# A nanobody against carbonic anhydrase, side chain by side chain

The target was a carbonic anhydrase, a member of the enzyme group that interconverts carbon dioxide and bicarbonate.

Target sequence, possibly one domain of the protein: MSHGKFATAINCIDGRCQVPVSAWMKEHFGIDYVDRITEPGPDKVLSGGSAENIESIKRKVMVSVNAHKSRVIAIAAHHDCAGNPVSMEDHWEQLRKCVVIVKSWKLPVKVVGLWVNEEWNVEVVDA

Starting nanobody: QVQLVESGGGLVQAGGSLRLSCAASGSTDDIFKYGWYRQAPGKQRDFLAVIRRSGRTDYADSVKGRFTISRDNAKNTAYLQMNSLKVEDTAVYYCAAKLVFEFEWSYWGQGTQVTVSS

Folding the sequences together gives this model.
Amino acid sequence: MSHGKFATAINCIDGRCQVPVSAWMKEHFGIDYVDRITEPGPDKVLSGGSAENIESIKRKVMVSVNAHKSRVIAIAAHHDCAGNPVSMEDHWEQLRKCVVIVKSWKLPVKVVGLWVNEEWNVEVVDA
Amino acid sequence: QVQLVESGGGLVQAGGSLRLSCAASGSTDDIFKYGWYRQAPGKQRDFLAVIRRSGRTDYADSVKGRFTISRDNAKNTAYLQMNSLKVEDTAVYYCAAKLVFEFEWSYWGQGTQVTVSS
Repeated sequence: MSHGKFATAINCIDGRCQVPVSAWMKEHFGIDYVDRITEPGPDKVLSGGSAENIESIKRKVMVSVNAHKSRVIAIAAHHDCAGNPVSMEDHWEQLRKCVVIVKSWKLPVKVVGLWVNEEWNVEVVDA
Repeated sequence: QVQLVESGGGLVQAGGSLRLSCAASGSTDDIFKYGWYRQAPGKQRDFLAVIRRSGRTDYADSVKGRFTISRDNAKNTAYLQMNSLKVEDTAVYYCAAKLVFEFEWSYWGQGTQVTVSS
């Protein structure tokens, strides 16, 4: 029996950005479900956080990839982020670093950086 | 791999109708949407319609109400029914398919010419 297709999102805990990211990934990658791994300000955590916090995120990503056969990982940042209150330009720079870091894990996946803008629409930062 | 072959183009008088077909072959199980585009001489390739696995469709404003996209999953075929054709609909019509996990349209057909005479 088919269980559908999964992708992986590393998302902010902020509920305002979770549906936009999931809808975008379903529309653009044709997957049925999004495994969501949350952090307050995930672009900050991945790009400059402690090794312990990064490893915790990686462990959860590995479950999504290995158990659910996810082949796409998105890292999503958003405007008005309490966990990372920096400019849009800083968010985009951090997202690009996050893409590099996640690609360094050498998983069989595509990696994309996503920005949720002031209108709660998704823009691609790095693909 | 997937190959797409369009058919059903030709010459038609303004006000007439045509039905285009896009037959997909190869590894078709991972196709989650089909799209139709067209390109007139000297113009960009323009989006017309898309149909998803679910059957949900979207259309460009220029063709809403006149064109209908459909799919037959048993035949791995998408269709574009074009009614009330106008001279400005003259173009090469392309089918595209998008695979699961792919960010871009994965495959394109070679195109079929539609010519609408006044």

The site centred on the end of a target helix, with W24, E27, H28 and F29, and the loop after it, with G30 and I31. Nearby lay strand residues F6, V72, K110 and V124 and loop residues K5 and R71. Numbering runs sequentially along each chain and follows no antibody convention.

Each mutant was built from the best design so far, the current lead, and compared with it. No affinity was measured: all structures and binding outcomes here are predictions.

## CDR3 and the target's nonpolar surface

The starting nanobody laid F101 and F103, in its third binding loop (CDR3), against largely nonpolar parts of the site. Its K33 in CDR1, and R52 and R56 in CDR2, formed salt bridges to the target's E27.

The first mutant combined V100M and F101D, and computed binding went down sharply. The binder's V100 had rested on the target's K5 and G30, while F101 had packed against the target's K5, I31, R71 and V72 and made a backbone hydrogen bond to its F29. The mutant had no reliable pose. Replacing a broad ring with a small charged group was the likelier cause, although V100M may have contributed.

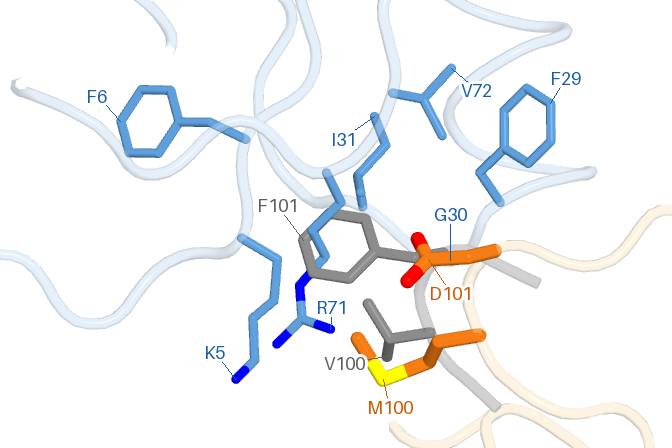
F101D and V100M near the target's K5, I31, R71 and V72, with old side chains in gray, new ones in orange and target residues in blue. Here and below, any dashes link polar atoms that lie close in one sampled model; the description keeps to bonds found in a majority of the models.

D30N, F32Y and F101W together were predicted to be harmless, but no improvement. The binder's N30 hydrogen-bonded to the target's K5 in place of a salt bridge. Its Y32 gained packing and a backbone-directed hydrogen bond at the target's E27 but left F29, and its K33 lost its own bond to that backbone. W101 kept the old contacts and added a hydrogen bond to the backbone of the target's F6. Gains and losses may have cancelled, and the lead was unchanged.

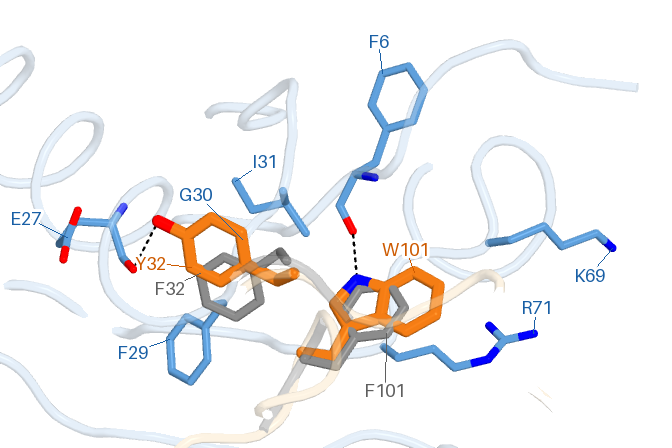
F101W and F32Y with the target's F6, E27, F29, I31 and R71.

With V100H and F101E, the design ranked far lower. No dependable pose replaced the packing on the target's K5, G30, I31, R71 and V72. An acid might seem suited to lysine and arginine neighbours, but their long carbon stems can also be packing surfaces, which was probably their role here.

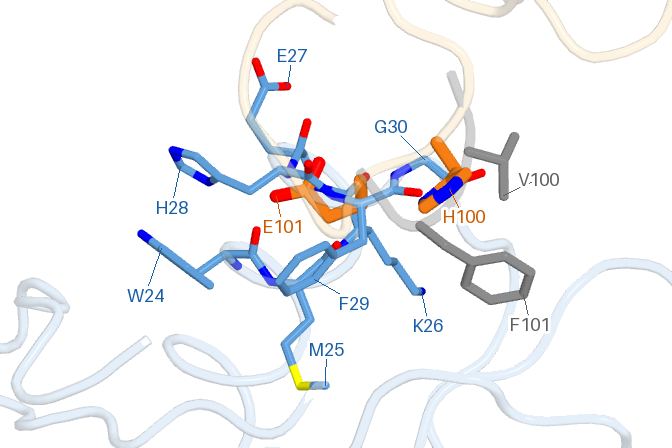
F101E and V100H, overlaid on the lead's pose, beside the target's W24 to G30.

V100F with F103L made computed binding go up. The binder's F100 touched the target's K5 and G30, as valine had, and L103 kept the packing on the target's W24, F29 and V124. Elsewhere, the binder's F32 gained contact with the target's E27, and its D30 lost the salt bridge to K5. A ring may cover the exposed surface at glycine better, or leucine may fit its patch more neatly. Both mutations entered the current lead.

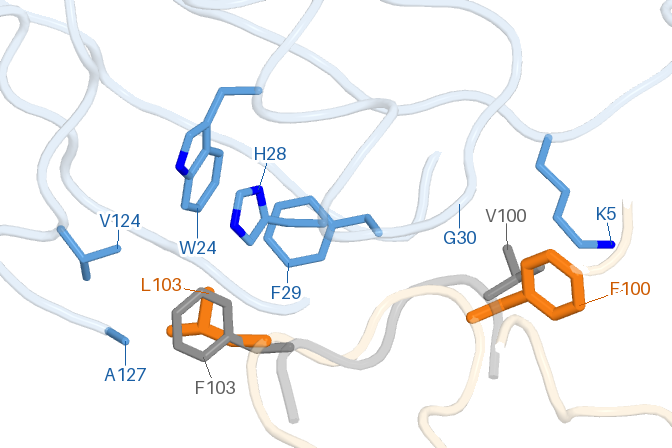
F103L and V100F with the target's K5, G30, W24, F29 and V124.

## CDR1, CDR2 and the end of the helix

The combination K33N, R52H and F101M was predicted to be very harmful. The binder's K33 and R52 had both paired with the target's E27, and their replacements were shorter and largely uncharged. Methionine also removed the ring at 101. The complex could not be modelled with confidence, and any of these changes might have been responsible.

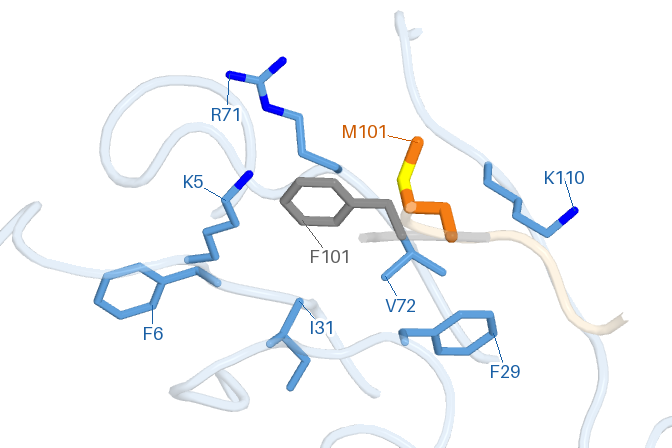
F101M among the target's K5, I31, R71 and V72.

A mutant carrying F32Y, R53N and F100V ranked level with the current lead. The binder's Y32 kept the packing on the target's E27, F29 and G30 and added a hydrogen bond to the E27 backbone, while V100 held K5 but lost G30. The binder's R53 had touched the target in the starting design, but by now neither it nor N53 did so consistently. A gain at 32 may have offset a loss at 100, and nothing was kept.

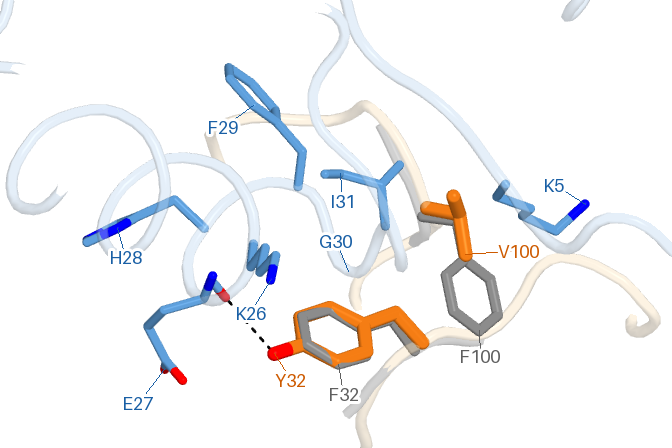
F32Y and F100V beside the target's K5, E27, F29 and G30.

Computed binding went down steeply for F32L, E102S and L103F, which left no trustworthy pose. The binder gave up the ring lying over the target's E27, F29 and G30, and the acid paired with its K110. Phenylalanine at 103 had been accommodated in the starting design, so the other mutations were the stronger suspects.

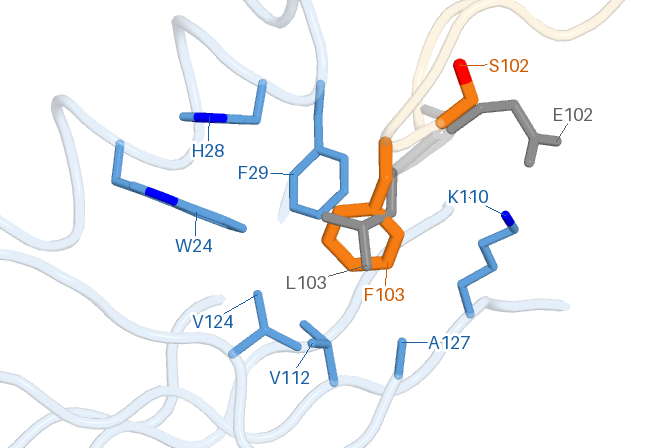
L103F and E102S with the target's W24, F29, K110 and V124.

K33Y alone ranked far lower. The binder's lysine had made a salt bridge to the target's E27 and a hydrogen bond to its backbone; with tyrosine, no convincing pose remained. This single mutation showed how sensitive position 33 was. Loss of the positive charge, the bulk of a rigid ring, or both could explain it.

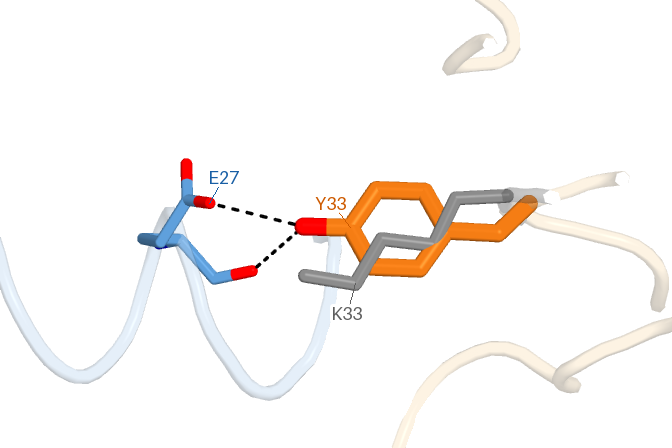
K33Y next to the target's E27.

Next came F32L, R52Y and F101V, a set predicted to be strongly harmful. It removed a salt bridge to the target's E27 and shrank the side chains that had covered the target's F29, G30, I31 and V72. The pose became uncertain. Greasy character alone may not have replaced the rings, but the loss of the binder's R52 confounded that reading.

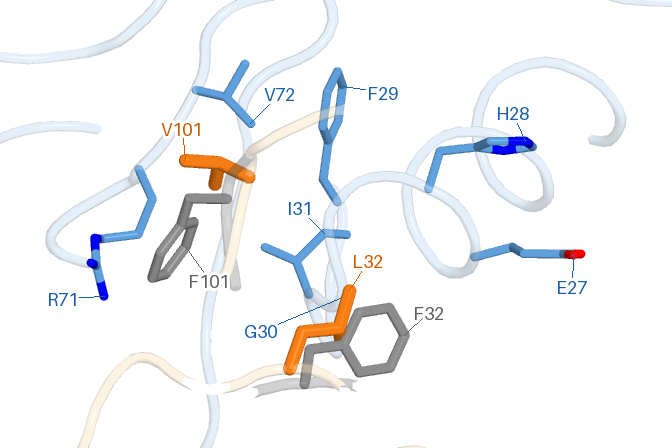
F101V and F32L with the target's E27, F29, G30, I31 and V72.

## The flanks of CDR3

L103Y on its own made computed binding go down. The binder's tyrosine still packed on the target's W24 and V124, but exchanged F29 for H28. Since phenylalanine had reached F29 from this position, the ring itself was probably acceptable. The added hydroxyl more likely pushed the side chain out of its nonpolar seat.

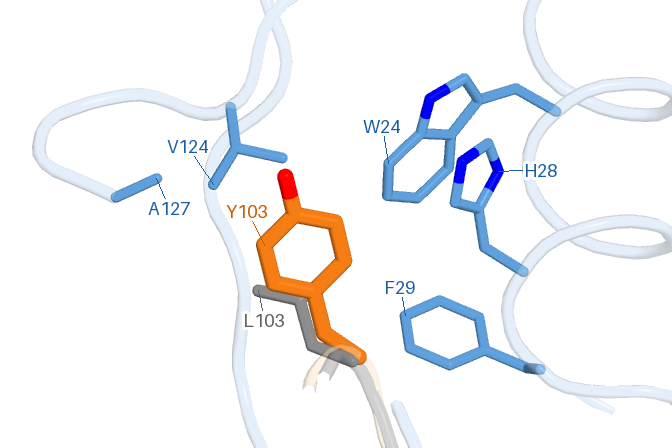
L103Y among the target's W24, H28, F29 and V124.

The mutant with K98N, F100L and L103Q ranked much lower and had no well-defined pose. The binder's K98 had hydrogen-bonded to the backbone of the target's H28, which asparagine may have been too short to reach. Leucine offered less surface to the target's K5 and G30, and glutamine brought a polar amide to its W24, F29 and V124. The individual costs could not be separated.

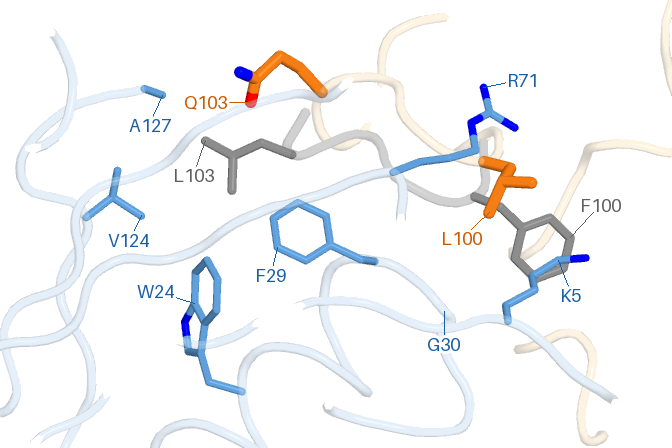
F100L and L103Q, superposed on the lead's pose, with the target's K5, G30, W24, F29 and V124.

K98Q was predicted to be harmless. Glutamine preserved the hydrogen bond to the backbone of the target's H28, suggesting that reach and a donor mattered more than charge. The ranking held even though the binder's F32 packing and K33 salt bridge at the target's E27 slipped, as did L103 packing on its V124. The lead kept its lysine.

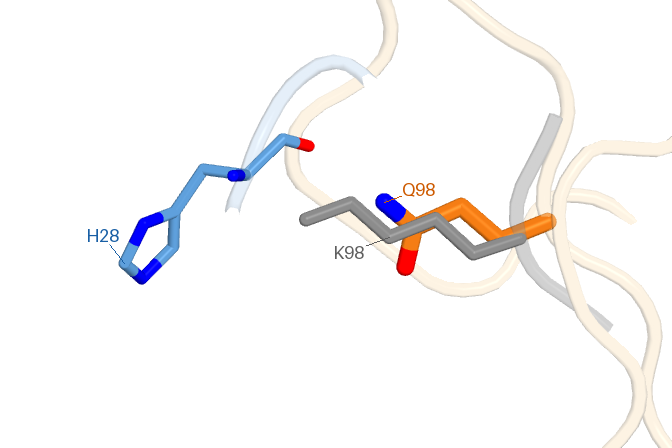
K98Q beside the target's H28.

## CDR1 and CDR3 around the target's F29

When F32Y was made alone, computed binding went up. The binder's ring stayed on the target's E27, F29 and G30, and tyrosine added a hydrogen bond to the E27 backbone. Carbonyls at the end of a helix often lack partners, which plausibly suited a hydroxyl. Companion mutations may have masked this benefit earlier. Y32 joined the current lead.

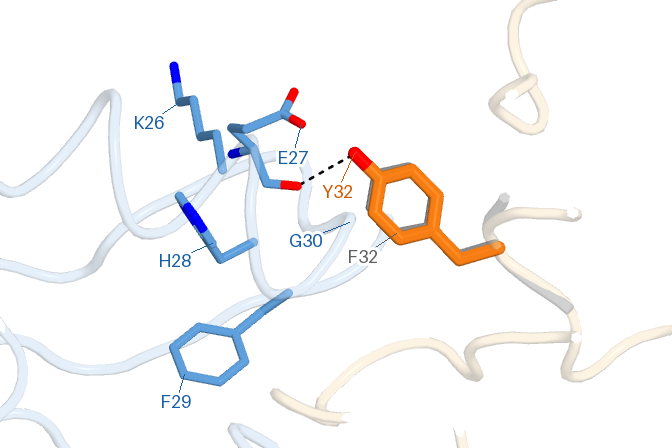
F32Y against the target's E27, F29 and G30.

F101Q paired with L103K ranked far below that lead. The binder's side chains that had packed on the target's I31 and V72, and on its W24, F29 and V124, became polar and charged respectively. No credible pose emerged, consistent with the cost of taking such groups out of water without giving them partners.

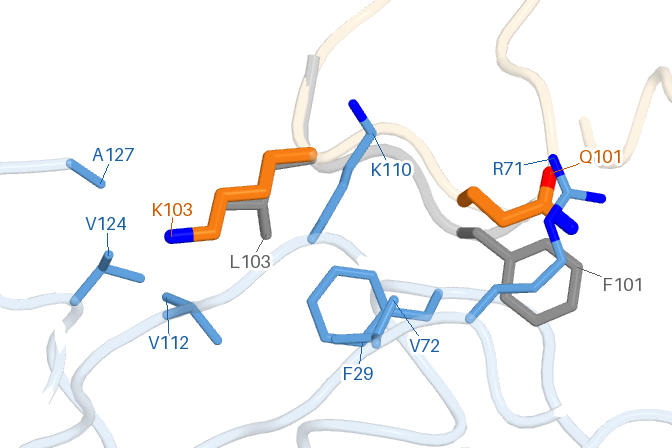
F101Q and L103K, placed on the lead's pose, near the target's F29, R71, V72 and V124.

The single mutation E102L was predicted to be harmful. The binder's glutamate had both packed against the target's K110 and formed a salt bridge with it. Leucine retained only the packing, so a polar, oppositely charged neighbour appeared to suit this lysine better.

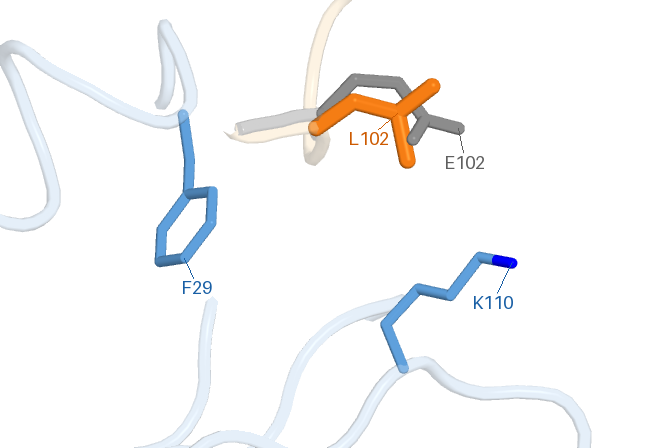
E102L with the target's K110 and F29.

R53S, L99K and F101Y together ranked higher. The binder's Y101 kept all the contacts of phenylalanine and added a hydrogen bond to the backbone of the target's F6. Positions 53 and 99 had no persistent target contact before or after, making Y101 the most visible explanation, though it was never tested alone. The binder's E102 lost its salt bridge to the target's K110, so that bond was evidently not indispensable. All three mutations were carried forward.

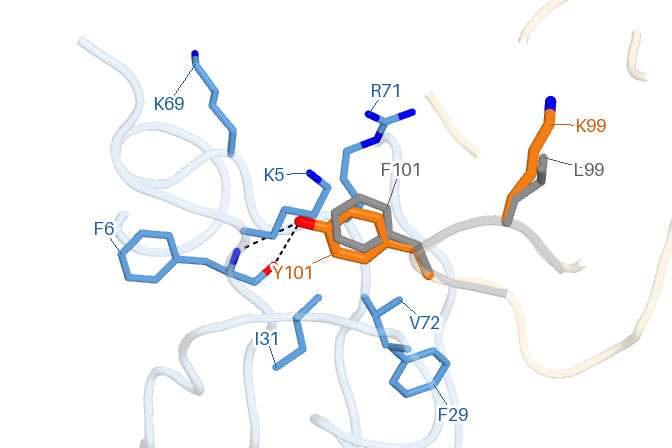
F101Y and L99K with the target's K5, F6, I31, R71 and V72.

For Y32H with F100W, computed binding went down a long way. The binder's H32 touched only the target's G30, losing the hydrogen bond and the packing on E27 and F29. W100 still lay on the target's K5 and G30. The contacts pointed to the smaller ring at 32, although tryptophan's bulk could also have cost something. The lead stood.

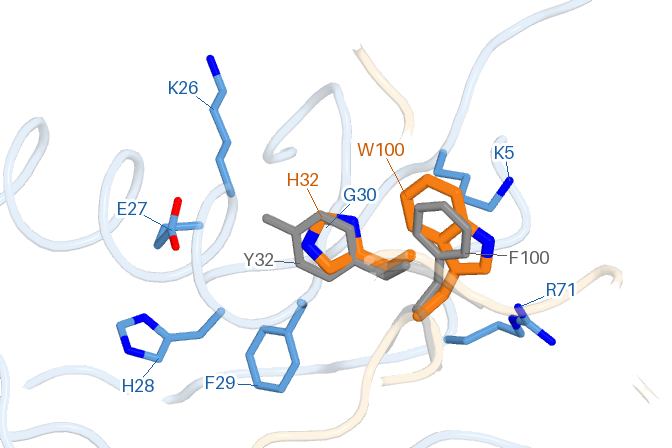
F100W and Y32H beside the target's K5, E27, F29 and G30.

## What the target wants from a binder

The best design carried F32Y, R53S, L99K, V100F, F101Y and F103L. It ranked far higher than the starting nanobody, with a confidently predicted interface.

Final sequence: QVQLVESGGGLVQAGGSLRLSCAASGSTDDIYKYGWYRQAPGKQRDFLAVIRSSGRTDYADSVKGRFTISRDNAKNTAYLQMNSLKVEDTAVYYCAAKKFYELEWSYWGQGTQVTVSS

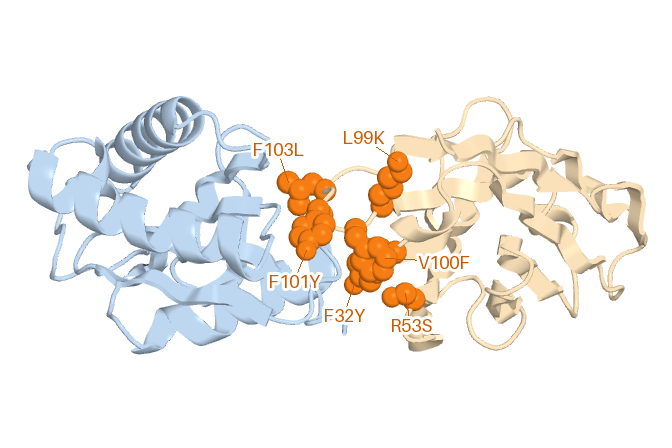
The final complex, with the target in pale blue, the binder in pale orange and side chains that differ from the start as orange spheres.

The predictions favored rings that both packed and reached the target's backbone: tyrosine at binder position 32 for the target's E27, and an aromatic residue at 101, tyrosine in the best design, over its K5, I31, R71 and V72 and within reach of F6. Nonpolar side chains suited the positions on either side of 101, with F100 over the target's K5 and G30 and L103 on its W24, F29 and V124.

Around this core, the models favored keeping the binder's K33, R52 and R56 facing the target's E27, with the clearest evidence for K33; R56 was never varied. Position 98 accepted lysine or glutamine as a donor to the target's H28 backbone, and 102 preferred glutamate to leucine.

The single mutations predicted to be worth avoiding were K33Y, E102L and L103Y. Non-aromatic residues at 101, leucine or histidine at 32, and glutamine or lysine at 103 appeared only in mutants that ranked far lower, though always alongside other changes.